The target was an SMI1/KNR4 family protein from Komagataeibacter sucrofermentans.

Target sequence: MSGTGSVIELKKFLVENGALFTPASEDDILALERDVNFPVSEDYKFYLKEFGTILFKDRETYGLGVPETYYLNVLHAYQALQRVPEFPGTMLPLAGSGDGAWYLYDNEERKVFSWQIAGIAENIEKSMLDFLQFFLGLA

Starting nanobody, numbered sequentially rather than by an antibody scheme: EVQLQASGGGLVQAGGSLRLSCAASRSISSMLVMGWYRQAPGKQRELVASITSNGITYYPDSVKGRFAISRDNAENTVYLQMNSLKPEDTAVYYCNTVSIRDGEFWGQGTQVTVSS

Co-folded model of the target and the binder:
Amino acid sequence: MSGTGSVIELKKFLVENGALFTPASEDDILALERDVNFPVSEDYKFYLKEFGTILFKDRETYGLGVPETYYLNVLHAYQALQRVPEFPGTMLPLAGSGDGAWYLYDNEERKVFSWQIAGIAENIEKSMLDFLQFFLGLA
Amino acid sequence: EVQLQASGGGLVQAGGSLRLSCAASRSISSMLVMGWYRQAPGKQRELVASITSNGITYYPDSVKGRFAISRDNAENTVYLQMNSLKPEDTAVYYCNTVSIRDGEFWGQGTQVTVSS
């Protein structure tokens, strides 16, 4: 993410407009890394600690700070998606994009990808912050 | 809660065919993936076919070309067509569904026995 100020502005806007968050703990993040067997990026950790999951209007994001059986829990969603052949297993789901498609986060490239079942994940050239602004309708 | 009811098993001679059905208690149009697994006595359960929400199928080499999975969203049913059956296909067959929102569900098994 570029600049802590941009995240602060995003969070302030979301709070003022009724968004709900479930901030995650460091222990939650460590458990995630063990269970998926790869480290997550500092941008993704920041997203999880500041937001966890985001509920804003009719939009929702995957993350942590929620029970492991909850449908927005990112490990829960990741494990379900791994049942799909050719799921890019080094990426984590960020949000559903409709009709068998998802936005996925690549922790190594620190970019968001668009993916649909049986398709190839395509880099949409968005950082975590750029994606959240885009997905939550903030331009 | 999704309930799955598997049926269509039975006794068949080698080289024969069977068609298994798995009826779901709710719409399957939102299921991420549905599949058939089998378990022979003393063996671990293994996937034999899966189909995604958009119709993409997968088969392990042991059944590829002989088994075909299909789904009927209007009837909330998944089928497994098994052709050219061999004695080593003898097992209890289980159907399974996975969705992110509802989780994973298993049906009761249906026995398939292939005699030589």

All structures and binding effects described here were predicted by computation, and none was measured.

Trial 1 made two substitutions in the nanobody, Y58N in CDR2 and R101P in CDR3. Y58 had only grazed target P85, while R101 had formed a salt bridge with target E60 and rested against target Y71. Computed binding went down sharply, and the starting design remained the baseline. The variant had no reliable bound structure from which to read contacts. Proline lacks arginine's reach and charge and also restricts the backbone, which may have mattered, but the two effects could not be separated.

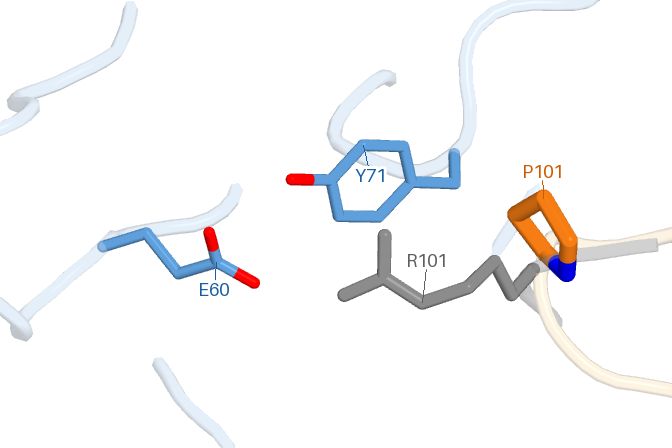
R101P overlaid on the earlier pose near target E60 and Y71, with the old side chain gray, the new one orange and target residues blue. Here and below, any dashes link polar atoms that lie close in one sampled model; the discussion ignores those that don't recur across predictions.

Trial 2 combined N54D in CDR2 with I100P in CDR3. N54 had lain against target I117 and hydrogen-bonded to its backbone. I100 had packed among target Y71, A77, L81 and W102, with a backbone hydrogen bond to target H76. The pair sent computed binding far down, leaving the complex uncertain. Aspartate lacks asparagine's side-chain hydrogen-bond donor, and proline lacks a backbone NH, so either could have disturbed a polar contact.

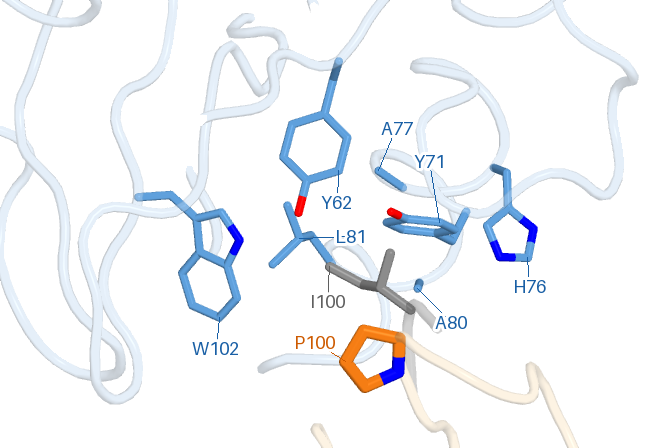
I100P overlaid on the earlier pose, among target residues including H76, A77, L81 and W102.

Trial 3 tested L32Y in CDR1, where the leucine had sat against a hydrophobic patch made by target A80, L81, V84 and W102. Computed binding went down steeply, and no trustworthy binding mode emerged. The patch probably suited a compact, nonpolar side chain and had trouble accommodating a larger, rigid ring tipped with a hydroxyl.

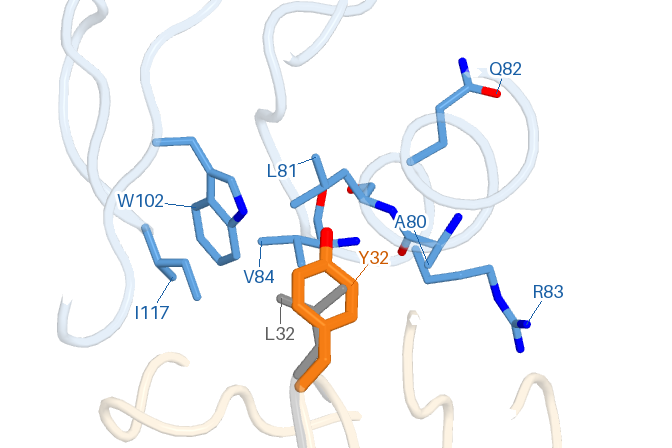
L32Y overlaid on the earlier pose, beside target residues including A80, L81, V84 and W102.

Trial 4 took I100P alone, again replacing the isoleucine that touched target Y71, H76, A77, L81 and W102. Computed binding went a long way down, with the nanobody's placement unresolved. This substitution was therefore enough to account for trial 2, and the effect of N54D remained unknown. Proline probably reached less far into the hydrophobic patch and constrained the backbone where it met target H76.

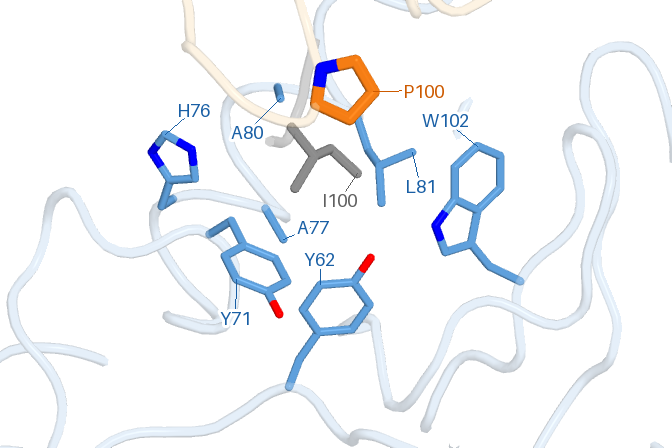
I100P from the single-substitution variant, overlaid on the earlier pose near target Y71, H76, A77, L81 and W102.

Trial 5 paired S53A in CDR2 with E104M in CDR3. S53 had made only glancing contact with target I117, whereas E104 had formed a salt bridge with target R83. The result was a large drop in computed binding, and the variant could not be placed with confidence. Leaving target R83 without its acidic partner was a plausible cause, although S53A could also have contributed.

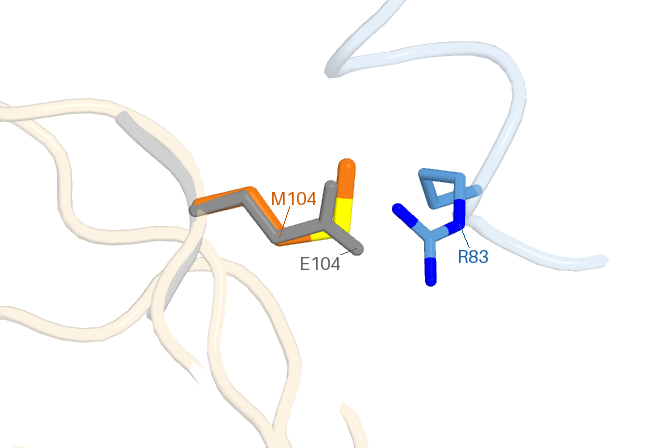
E104M overlaid on the earlier pose next to target R83.

Trial 6 introduced N96T at the base of CDR3, where the asparagine had just brushed target R83. Computed binding went down heavily, and the predicted complex was unreliable. So light a contact did not explain so large a loss. The asparagine's amide may have helped to position the loop or the target arginine in a way that another side chain could not.

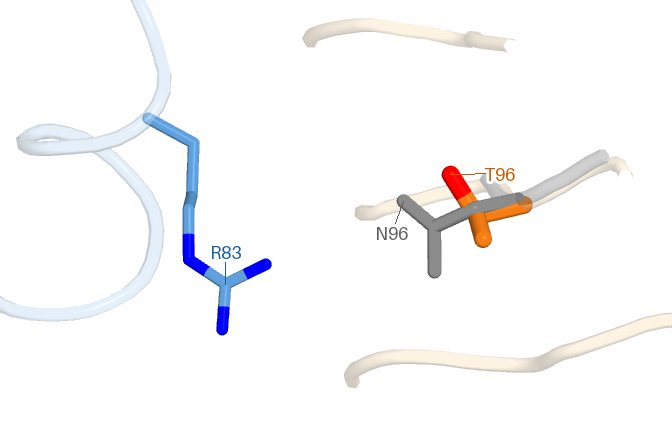
N96T beside target R83.

Trial 7 combined N96D with G103S, both in CDR3. N96 had been at the fringe of target R83, and G103 at the fringe of target H76. Computed binding went far down, again without a dependable structure. An aspartate near an arginine might have seemed attractive, but it brought no evident benefit in this pair. The amide at 96 may have been needed, or the loop may have relied on glycine's flexibility at 103.

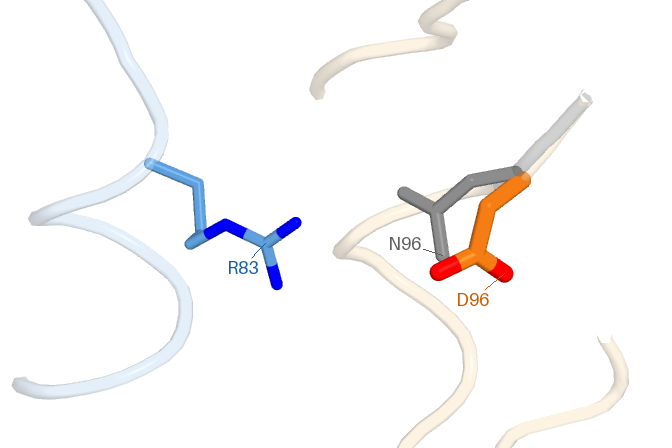
N96D overlaid on the earlier pose near target R83.

Trial 8 reversed a charge with R101E, replacing the arginine that paired with target E60 and leaned on target Y71. Computed binding went down by a wide margin, and no convincing pose was found. The shorter glutamate probably covered target Y71 less well, and repulsion from target E60 may have added to the cost.

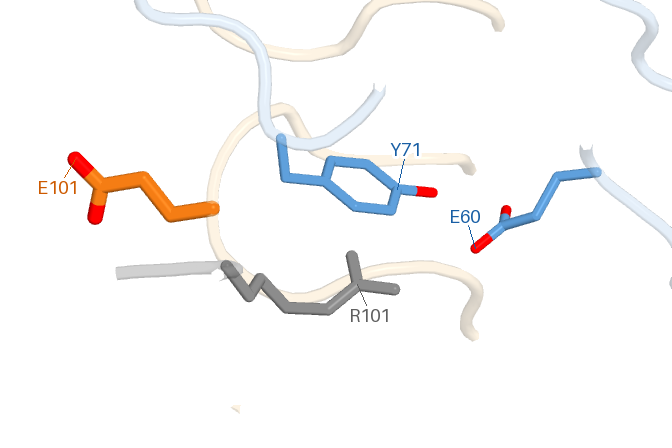
R101E with target E60 and Y71.

Trial 9 joined V33R in CDR1 to R101P. V33 had packed against target R83, and R101 had contacted target E60 and Y71. Computed binding again went down sharply, with no clear bound arrangement. Arginine at 33 would have put a bulky positive group beside another arginine. However, R101P had also been present in trial 1, so the loss could not be pinned on V33R.

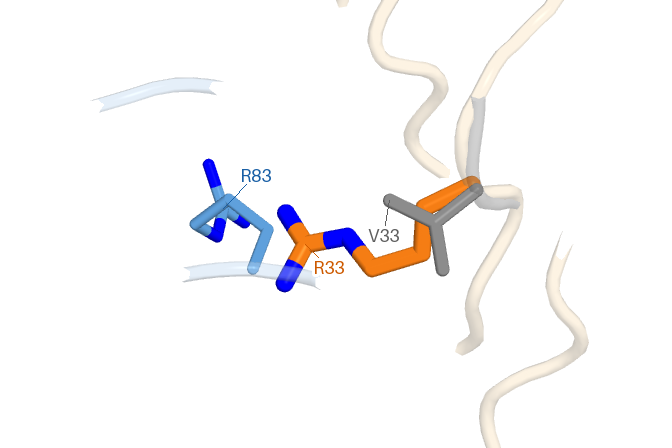
V33R overlaid on the earlier pose beside target R83.

Trial 10 made I56R in CDR2 and D102E in CDR3. I56 had rested on target A118, while the nanobody's D102 had no persistent contact with the target. Computed binding went up, and both substitutions entered the baseline. R56 formed a salt bridge with target E86, whereas E102 still had no lasting partner. A long, positive side chain reaching an acidic target loop was the likelier source of the gain, though neither substitution was tested alone.

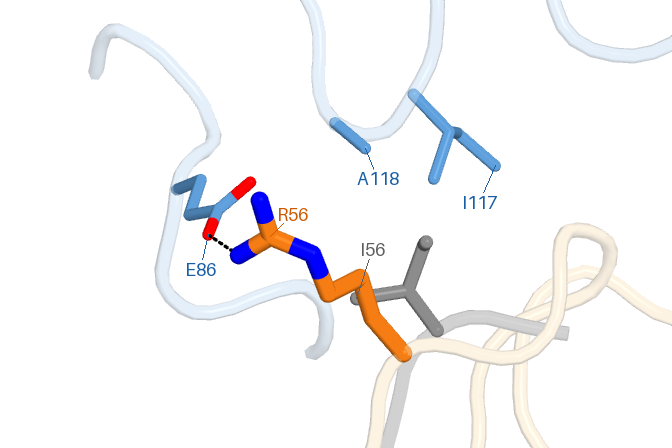
I56R with target E86, I117 and A118.

Trial 11 tested R101T on the new baseline, in which R101 formed a salt bridge with target E60 and both packed against and hydrogen-bonded to target Y71. Computed binding went down steeply, and the pose became uncertain. Threonine carries no charge, so repulsion was not required for a large loss here. Its short, branched side chain probably could not reach along the target tyrosine.

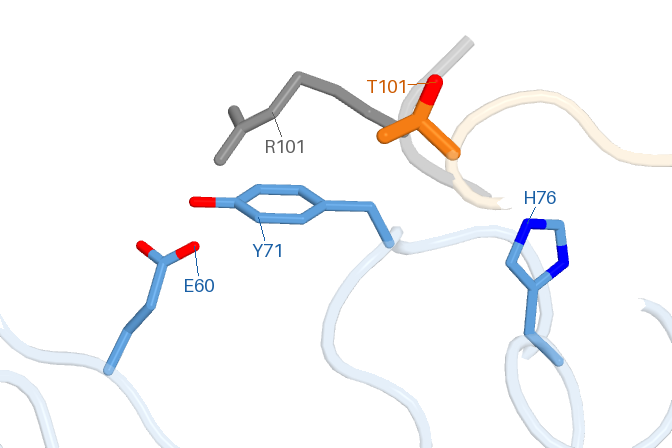
R101T near target E60, Y71 and H76.

Trial 12 placed two tryptophans in CDR2, N54W and Y58W. N54 had packed against target I117 and bonded to its backbone, and Y58 now lay against target P85 and E86. Computed binding went far down, and the variant had no credible placement. Either large ring may have crowded the interface, and W54 was unlikely to reproduce the asparagine's hydrogen bond. Their separate effects were unknown.

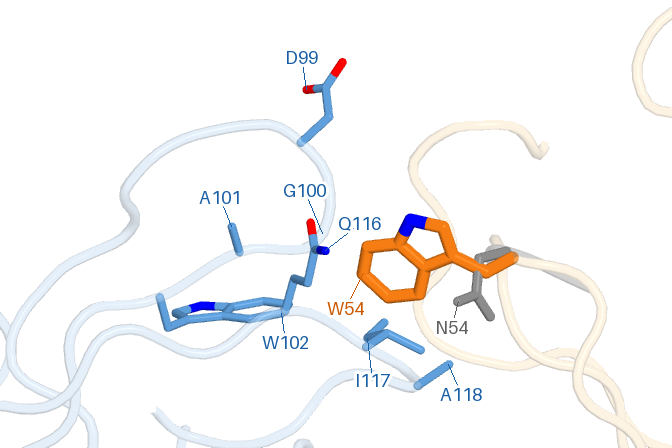
N54W overlaid on the earlier pose, near target residues including W102, Q116, I117 and A118.

Trial 13 tried R101Y, once more replacing the arginine that engaged target E60 and Y71. Computed binding went down, though less severely than with the other replacements at this position, and the baseline was kept. Y101 still packed against target Y71 but made neither the salt bridge nor the hydrogen bond. Elsewhere, N54 stopped packing against target I117, and I100 lost its backbone bond to target H76. The ring apparently preserved some of the arginine's packing, suggesting that covering target Y71 mattered as well as polar contacts.

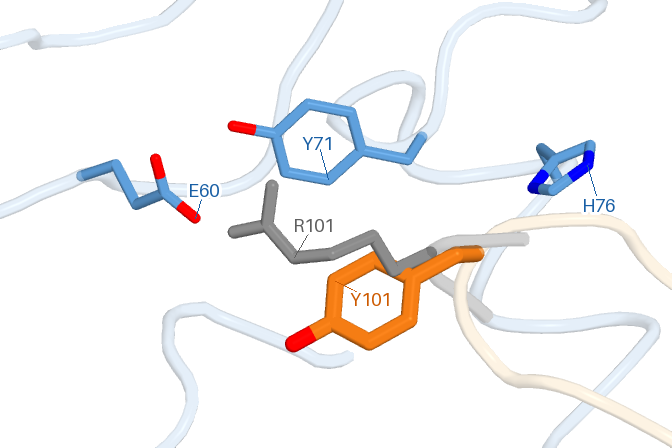
R101Y near target E60, Y71 and H76.

Trial 14 combined Y58F with I100M. Y58 had touched target P85 and E86, and I100 had packed against target A77, L81 and W102 while its backbone bonded to target H76. Computed binding went up, and the pair was carried into the baseline. F58 stayed on target P85 but no longer packed against E86. M100 kept the isoleucine's contacts and also reached target Y62.

The surrounding contacts shifted too. V33 gained packing on target V84, E104 gained packing on target R83, and R101 gained a backbone hydrogen bond to target H76. N54 lost its contacts with target I117, and R101 lost its salt bridge with target E60, so that bridge was evidently dispensable in this design. Flexible methionine may have fitted the hydrophobic patch better, and phenylalanine offered a wholly nonpolar ring to the target proline, but neither could be credited alone.

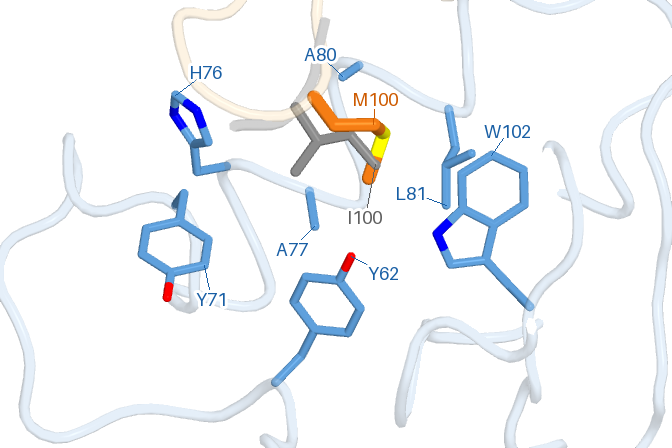
I100M among target residues including Y62, H76, A77, L81 and W102.

Trial 15 made S50G in CDR2, removing a side chain that had only skimmed target P85. Computed binding went up, and the variant became the baseline. G50 had no steady target contact of its own. However, framework residue Y37 recovered a hydrogen bond to target R83 that had been present in the starting design, and N54 regained its packing and hydrogen bond with target I117. In exchange, R56 lost packing on target A118, R101 lost its backbone bond to target H76, and E104 lost packing on target R83 while keeping the salt bridge. The benefit was probably indirect, with extra room or flexibility letting neighboring residues settle.

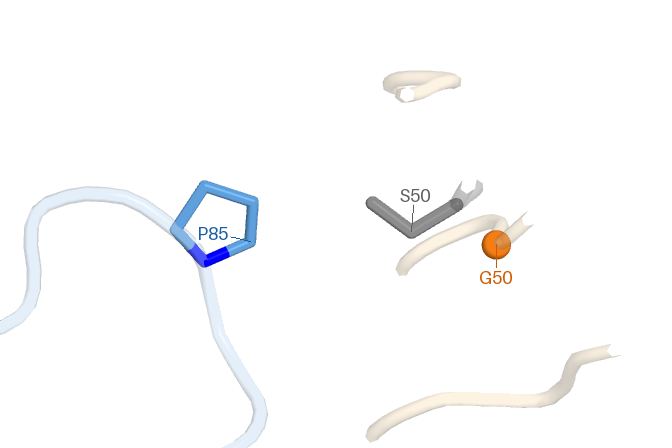
S50G near target P85.

The design from trial 15 was the best overall, carrying S50G, I56R, Y58F, I100M and D102E. Its computed binding was far above that of the starting nanobody, and its interface was predicted with confidence.

Final sequence: EVQLQASGGGLVQAGGSLRLSCAASRSISSMLVMGWYRQAPGKQRELVAGITSNGRTFYPDSVKGRFAISRDNAENTVYLQMNSLKPEDTAVYYCNTVSMREGEFWGQGTQVTVSS

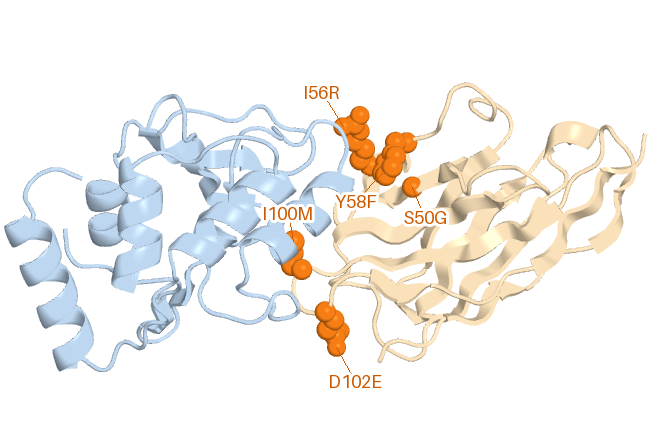
The whole final complex, with the target pale blue, the nanobody pale orange and the side chains that differ from the start shown as orange spheres.

Taken together, the predictions favored nonpolar, aliphatic side chains on the target's hydrophobic patch: L32 against target A80, L81, V84 and W102, and M100 against target A77, L81 and W102, with its backbone bonded to target H76. Target R83 was surrounded by packing from V33 and V98, hydrogen bonds from Y37 and N96, and a salt bridge from E104. At 101, arginine lying against target Y71 did best, even though the final design lacked the salt bridge to target E60. In CDR2, the favored arrangement had glycine at 50, T52 and N54 against target I117, a positive R56 paired with target E86, and an aromatic F58 on target P85.

The predictions most clearly disfavored tyrosine at nanobody position 32, threonine at 96, proline at 100, and glutamate, threonine or, less severely, tyrosine at 101. They also argued for caution with proline at 101, arginine at 33, tryptophans in CDR2 and removal of the acid at 104, although those were seen only alongside other substitutions.